Fitting a minibinder to alpha-ribazole phosphatase

A phenylalanine on a helix of bacterial alpha-ribazole phosphatase, our target, offers its ring to a cluster of aromatic side chains from a 65-residue minibinder. Every structure and binding effect we discuss is computed, and none has been measured.

Target: MKLYFIRHTAVDVAQGVCYGWSDVGLKESFKDEANTVFEQIEAIKFDQVYTSPLSRCTKLANYCGYANAIVDGRLKELNFGDWEMQKWDDIQDPNLQNFYNDWLNIAATNGESFADLYKRFVEFINTLPTNIEKAAIFTHGGIINCGRVYAGVTTVANMFNHTPSYGSVTVLDIFPNLDLNKG

Starting binder: MKRIFDLKEQTLEEIKEEMKKLAPEGEKNSEEYLERMVSALFFVAFYSPSDGLISEDELEAFLLR

The two are predicted to dock like this:
């Protein structure tokens, strides 16, 4: 199936502030950015449309005409837990250094690791109806990078290079496989 | 005035070279240190509003933590 991953538009958060699960607002450029997203997808007929429950994603989905998009909490960005809405430079948690050294396996305090994010992404993919040819997914940069790793277009080590921008549409060929871990 | 790095457009080698210039003297030639710091830097830069843009001052502050 072809999955069209749509990243929300620019957020209204102070520079250097950590956010993931926090339901942050959007910059006043939203309408212009959303029109650019709509122009990229308006001619595409989607069999299903999904969205993260966070308002930065649902507002974009609604603007593009998908007010009835299926909401799925597994499409949320990484949960930074206790670090949410603090400047990265002001976080005093000793676990921050552990996270910087091994964010793949070490979770943010009361939050998630990248492995946790990837696991819930794979679970979401494995629940998709098998008859979908094209679906739209309104989501976040972390989830789109999970999709890029899953589709084999990047690796965990390289995924931040060429991370899709705000308001981008990333098209991936995805094959759900309930037996991914079986020999 | 201050240099701005765009982590979406720069190669891993380019980023490592900039980090070597700003890294503590004892860590400048540690490939393990540089790889871990590059990975952490991408997280910090892409999970803030700048979306992969980071100033030289922010990079220096990051390396001192």
């Amino acid at each position: 199936m072809k999955l069209y991953f749509i990243r929300h538009t620019a957020v209204d958060v102070a520079q250097g502030v950590c956010y993931g699960w926090s339901d942050v607002g959007l910059k006043e450029s939203f309408k212009d950015e959303a029109n650019t997203v709509f122009e990229q997808i308006e001619a595409i007929k989607f069999d299903q449309v999904y969205t993260s429950p966070l308002s930065r994603c649902t507002k974009l989905a609604n603007y593009c005409g998908y007010a009835n998009a299926i909401v799925d909490g597994r499409l949320k960005e990484l949960n930074f837990g206790d670090w949410e809405m603090q400047k990265w430079d002001d976080i005093q948690d000793p676990n921050l250094q552990n996270f910087y050294n091994d964010w793949l396996n070490i979770a943010a305090t009361n939050g998630e690791s990248f492995a946790d994010l990837y696991k819930r992404f794979v679970e979401f993919i494995n629940t998709l109806p098998t008859n979908i040819e094209k679906a739209a997914i309104f989501t976040h940069g972390g989830i789109i990078n999970c999709g890029r790793v899953y589709a084999g277009v990047t690796t965990v080590a390289n995924m931040f290079n060429h991370t899709p921008s705000y308001g981008s549409v990333t098209v991936l060929d995805i094959f759900p496989n309930l037996d991914l871990n079986k020999g | 005035m201050k240099r701005i790095f765009d982590l979406k457009e720069q190669t891993l080698e380019e980023i490592k070279e900039e980090m070597k210039k700003l890294a503590p003297e004892g860590e400048k030639n540690s490939e393990e240190y540089l790889e871990r710091m590059v990975s952490a830097l991408f997280f910090v830069a892409f999970y803030s509003p700048s979306d992969g843009l980071i100033s030289e001052d922010e990079l220096e502050a990051f390396l001192l933590r």

That phenylalanine is the target's F160. The binder meets it with F42, F43 and F46 from helix 2, and Y47 from the following loop. Each round makes one substitution in the template, meaning the best design so far, and is judged against it.

Q: How would F43I change the binder's engagement with the target?

A: Predicted engagement is about the same. In helix 2, the binder's F43 rests against the target's L78, F80, F99, W103 and F160. Isoleucine gives up L78 and F80 but reaches W88, so one set of hydrophobic contacts may offset the other. The template keeps F43.

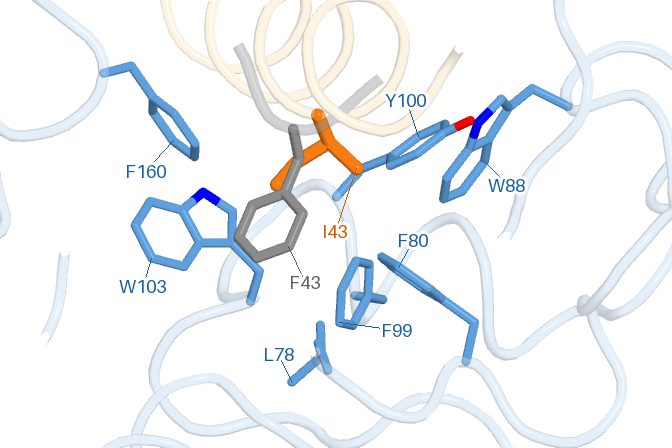
F43I, with the old side chain gray, the new one orange and target residues blue, including F80, W88, F99, W103 and F160. In every panel, a dashed line is a polar contact in that particular model; the text counts only contacts that most of the models share.

Q: Should the S48M variant bind worse than the template?

A: Yes, it is predicted to bind worse. The binder's small loop residue S48 lies against the target's G16. With methionine the binder cannot be placed reliably, which suggests too little room for a long side chain. Serine stays.

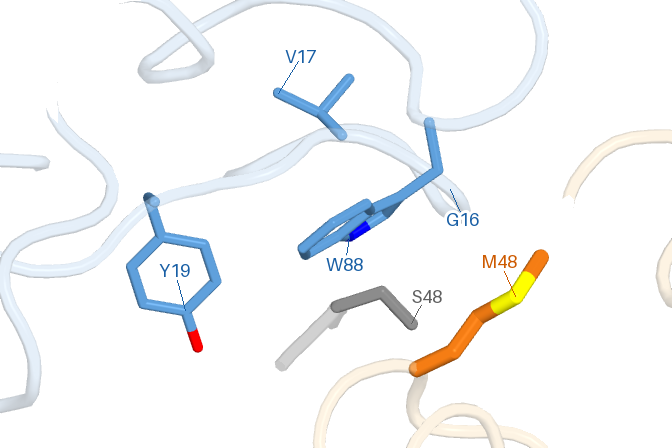
S48M beside target residues G16, V17, Y19 and W88.

Q: Does R65A make this a weaker binder?

A: Not weaker, just about equivalent in the prediction. R65, at the binder's tail, touches the target's D89, while alanine makes no lasting contact. That touch appears to contribute little, and the template is unchanged.

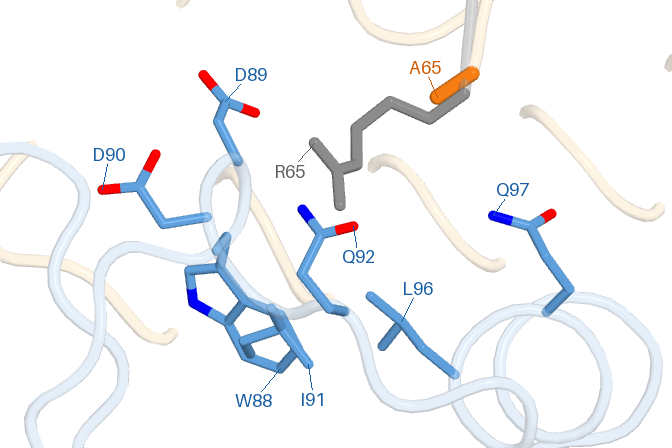
R65A with target residues including W88, D89 and L96.

Q: Assume A40G is introduced. Is binding predicted to drop?

A: No, it is predicted to stay roughly level. The methyl group of the binder's A40, in helix 2, sits on the target's Y100. Glycine only grazes that ring, at no evident cost or benefit, so alanine remains.

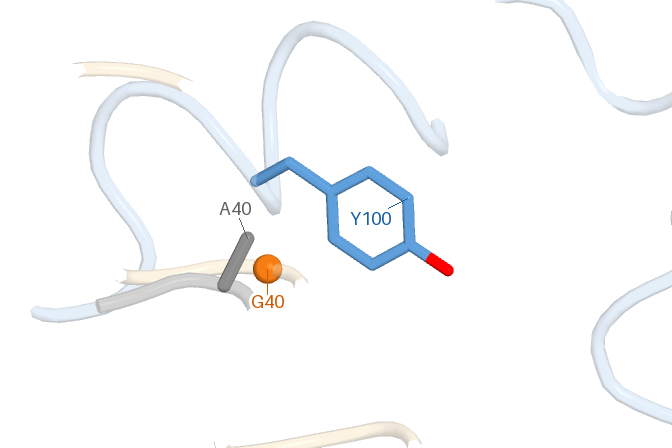
A40G beside the target's Y100.

Q: Does the P49Y variant hold onto the target as well as before?

A: No, it is expected to hold on less well. The binder's P49 nestles against the target loop of V13, A14 and Q15. Tyrosine leaves the docking uncertain, perhaps because it adds bulk while removing proline's restraint on the binder's own loop. We keep proline.

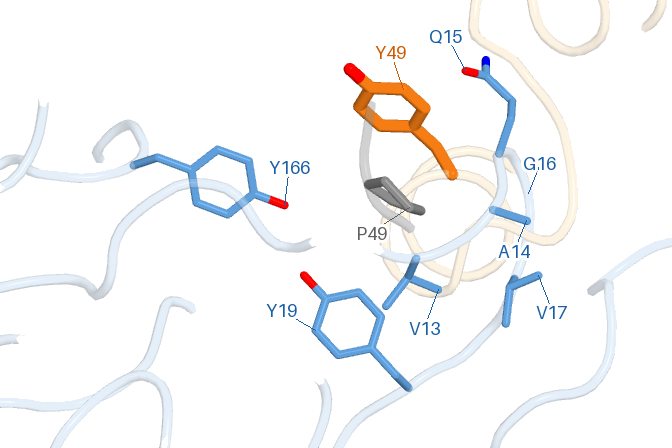
P49Y laid onto the earlier design's pose, with target residues including V13, A14 and Q15.

Q: Is binding lower or higher after R65K?

A: Neither; computed binding is essentially the same. Lysine at the binder's tail keeps the contact with the target's D89, adding a salt bridge and a hydrogen bond to its backbone. The charges suit each other, but such pairing at a chain end may earn little in competition with water. Arginine stays.

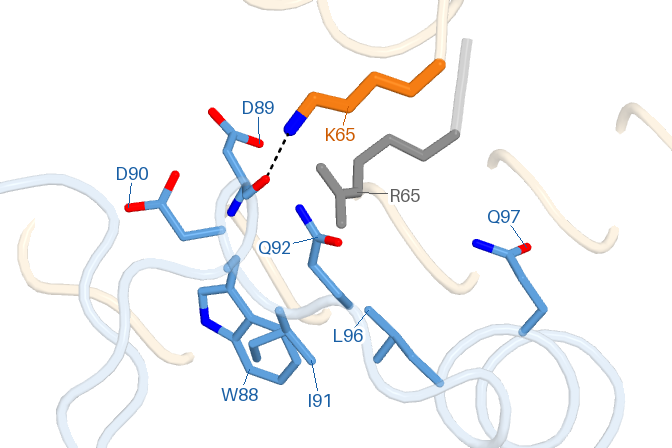
R65K with target residues including W88, D89 and D90.

Q: What would F42W do to engagement with the target?

A: It leaves modelled engagement about where it was. The binder's F42, in helix 2, leans on the target's F160, and tryptophan does likewise. The larger ring finds no additional partner and is not adopted.

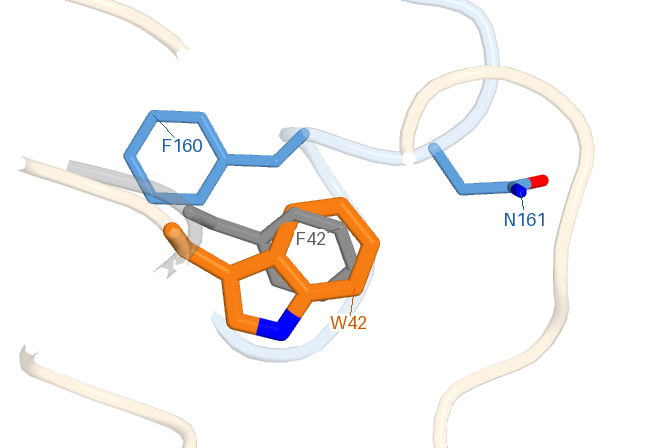
F42W beside the target's F160 and N161.

Q: Should we expect F62I to bind worse than the template?

A: No, we should expect about the same. In helix 3, the binder's F62 only brushes the target's Y100, and isoleucine has no steady partner. Elsewhere, binder A61 meets target D89, and binder R65 reaches target L96 and hydrogen-bonds to the backbone of W88. Binder Q10 loses its backbone hydrogen bond to target N161. These shifts seem to cancel, and the template stands.

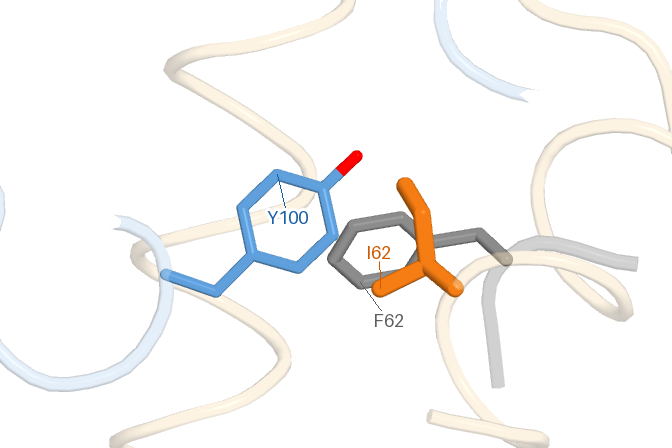
F62I near the target's Y100.

Q: Is the binder any weaker with D51W?

A: Yes, it is predicted to be weaker. The binder's loop residue D51 forms a salt bridge with the target's R7 and touches Y166. With tryptophan, no dependable arrangement emerges. Lost charge pairing and added bulk are both plausible causes, and this round cannot separate them. Aspartate is retained.

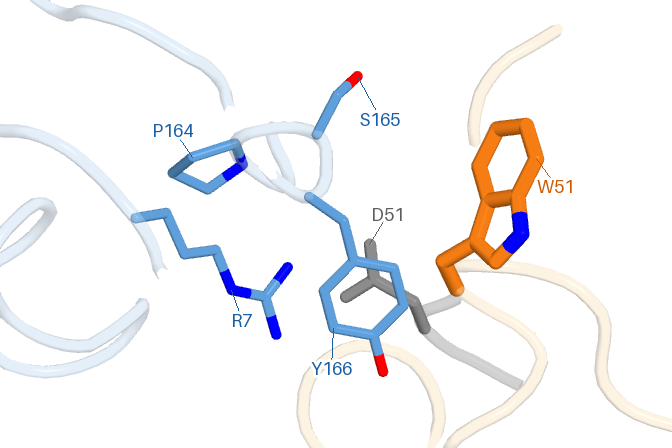
D51W with target residues R7, P164, S165 and Y166.

Q: Suppose we make S48F. Does predicted binding fall?

A: Yes, it is predicted to fall. Where the binder's serine fits against the target's G16, phenylalanine leaves the binding position unresolved, as methionine does. Two differently shaped large side chains faring alike points toward crowding, and S48 stays.

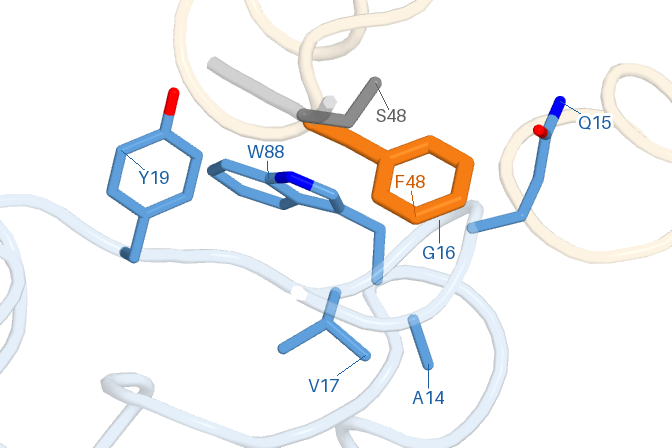
S48F laid onto the earlier design's pose, with target residues including G16, V17 and Y19.

Q: Does the L12N variant keep the same hold on the target?

A: Yes, its computed hold is about as good. In helix 1, the binder's L12 skims the target's N158, and asparagine skims A157 and N158. Contact this light seems indifferent to polarity. The template keeps leucine.

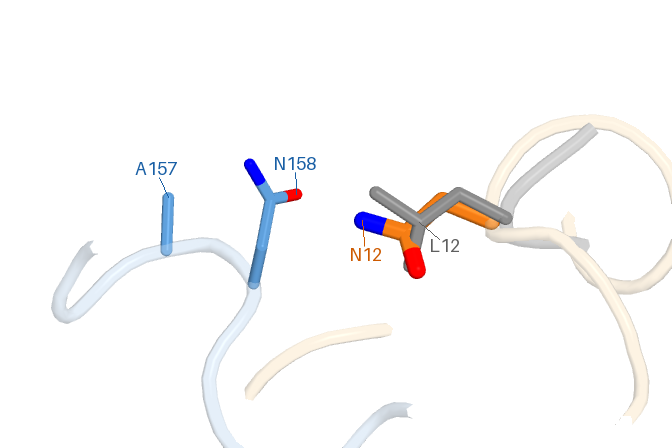
L12N near the target's A157 and N158.

Q: After A40I, is binding lower or higher?

A: Far higher, by prediction. Isoleucine sits on the target's Y100 as alanine does, but offers the ring more hydrophobic surface. Binder L12 now meets target N161, and binder F46 reaches target G141 and N145. Meanwhile the binder's Q10, R36 and F42 lose their respective contacts with the target's N161, N101 and F160. The gain may therefore reflect a reseating of the binder as much as local packing. A40I enters the template.

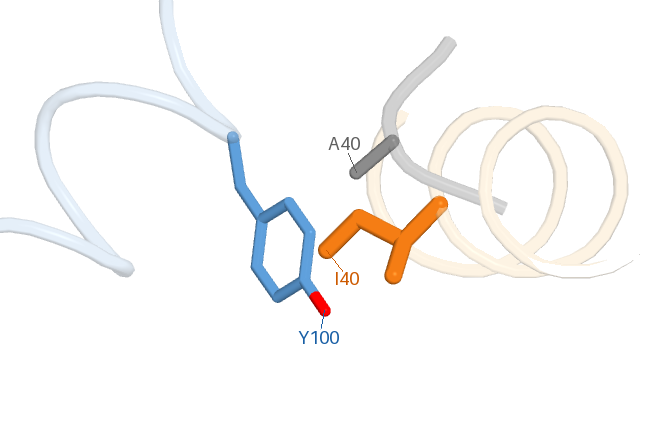
A40I beside the target's Y100.

Q: How would L12Q alter engagement?

A: Predicted engagement hardly moves. The binder's L12 now lies against the target's N161. Glutamine keeps that contact and adds a hydrogen bond, while binder Y47 picks up target L78. The new bond may only repay the cost of taking an amide out of water. Leucine remains.

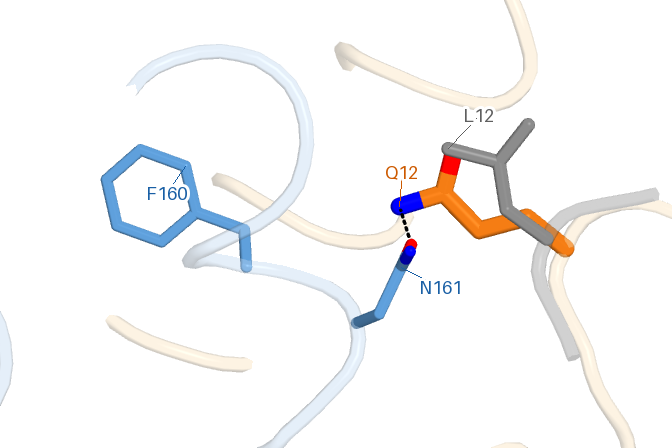
L12Q beside the target's F160 and N161.

Q: Should F43M bind worse than the template?

A: Yes, it is expected to bind worse. Here the binder's F43 sits among the target's F80, W88, F99, W103 and F160, and methionine trades F80 for Y100. The binder's loop shifts too: Y47 stops packing against target W88, P49 exchanges target A14 and G16 for Q15 and Y166, and D51 regains its salt bridge to target R7. Since isoleucine is tolerated in the earlier template, the trouble may be methionine's flexibility or shape more than the missing ring. F43 stays.

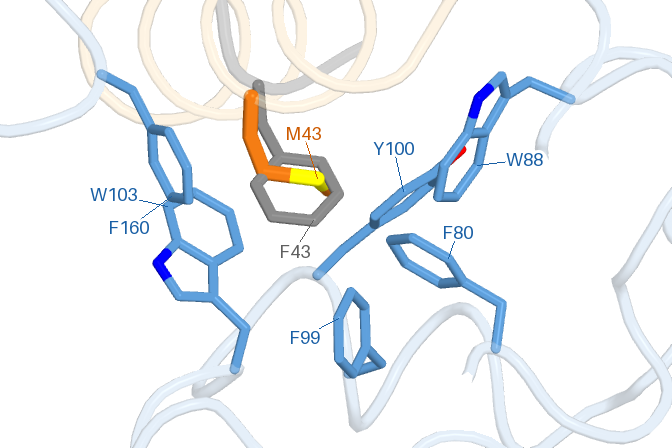
F43M among target residues F80, W88, F99, Y100, W103 and F160.

Q: Does Y47H make for a weaker binder?

A: Yes, a far weaker one in the prediction. The binder's Y47, just past helix 2, lies against the target's E77, F80, W88 and F160, with a backbone hydrogen bond to W88. Histidine yields no trustworthy placement. Its smaller, more polar ring probably suits these largely aromatic surroundings poorly, and it is not carried forward.

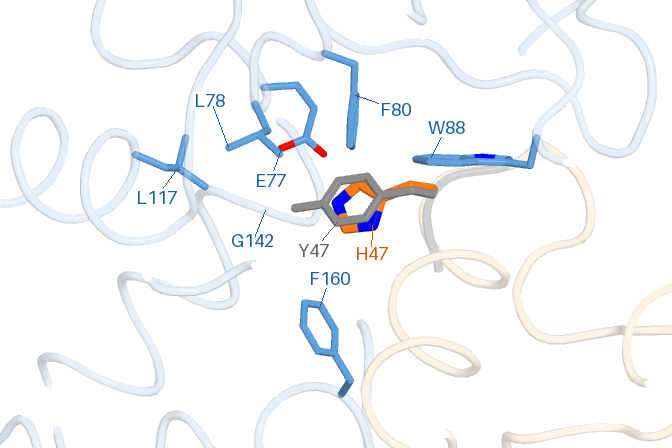
Y47H with target residues including E77, F80, W88 and F160.

Q: Assume Y47F is introduced. Is binding predicted to drop?

A: No, it is predicted to rise. Phenylalanine keeps the target's E77, F80 and F160 as neighbors and preserves the backbone hydrogen bond to W88, while its packing shifts from W88 to G142. Only the hydroxyl is gone, so the pocket appears to prefer a fully nonpolar ring. The template now carries A40I+Y47F.

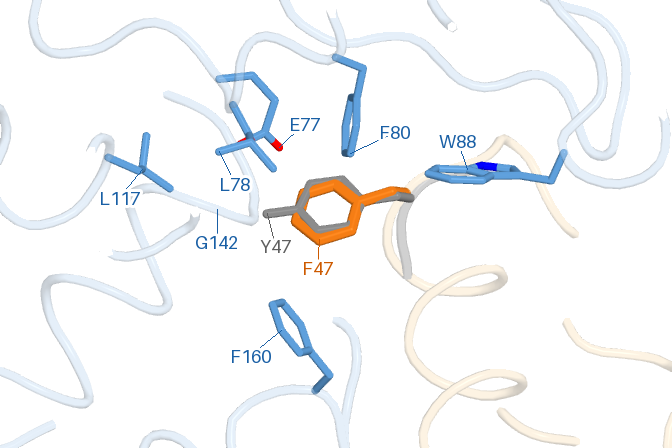
Y47F with target residues including E77, F80, W88, G142 and F160.

Q: Does the I40A variant still hold on as well?

A: Yes, and it is predicted to hold even better. Alanine still touches the target's Y100. Binder T11 gains target N161, and binder L12 gains target F160 and a backbone hydrogen bond to N161, while the binder's F42 and F46 let go of the target's N161 and N145, respectively. Isoleucine is thus favored alongside Y47, and alanine alongside F47. The two positions may jointly set how the helix sits, though the contacts do not fully explain the reversal. The template returns to A40 and keeps F47.

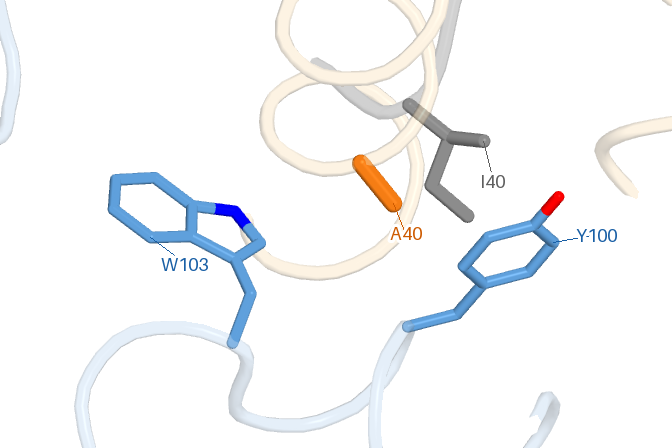
I40A beside the target's Y100 and W103.

Q: Is binding lower or higher with F42Y?

A: Computed binding is far lower. Tyrosine still leans on the target's F160, and binder P49 gains target Q15, but the binder's T11 and L12 lose their newly made contacts with target F160 and N161. Tryptophan is tolerated here in an earlier template, so the hydroxyl, more than size, may be what unsettles this corner. F42 is kept.

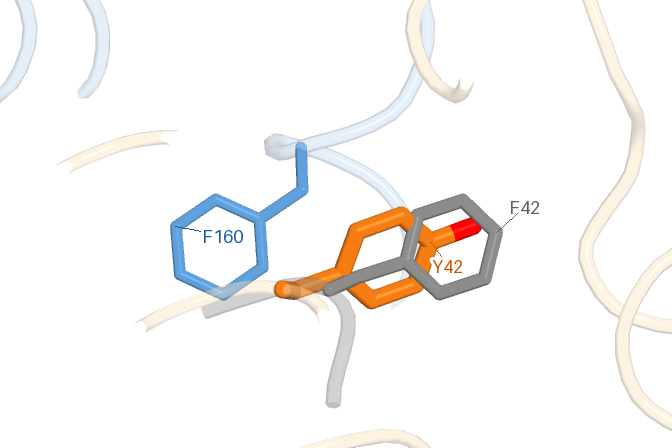
F42Y beside the target's F160.

The best design overall is the starting binder with Y47F alone, since position 40 ends where it began. It is predicted to bind far better than the start.

Final binder: MKRIFDLKEQTLEEIKEEMKKLAPEGEKNSEEYLERMVSALFFVAFFSPSDGLISEDELEAFLLR

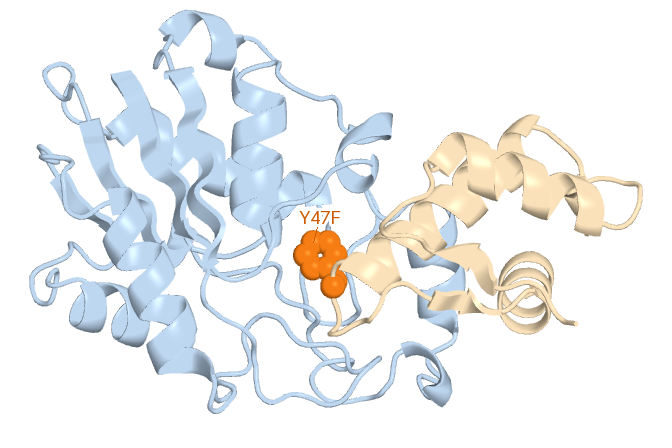
The whole final complex, with the target pale blue, the binder pale orange and the Y47F side chain as orange spheres.

The predictions favor a binder that meets this target's aromatic surface with nonpolar side chains from helix 2 and the following loop. Binder position 47 does best as phenylalanine, against the target's E77, F80, G142 and F160. Binder F43 fills the space among target F80, W88, F99, W103 and F160, with isoleucine comparable where tried. Binder position 42 suits a ring without a hydroxyl beside target F160. The binder's V44 and F46 extend this surface, though neither is varied. Position 40, facing target Y100, favors alanine or isoleucine depending on the residue at 47, so the two are best judged together.

In the binder's loop, the predictions favor keeping the compact S48, P49 and D51 over bulky replacements. They also argue against histidine at 47, methionine at 43 and tyrosine at 42. The substitutions tried at binder positions 12, 62 and 65 make little predicted difference, even when they add a hydrogen bond or a salt bridge.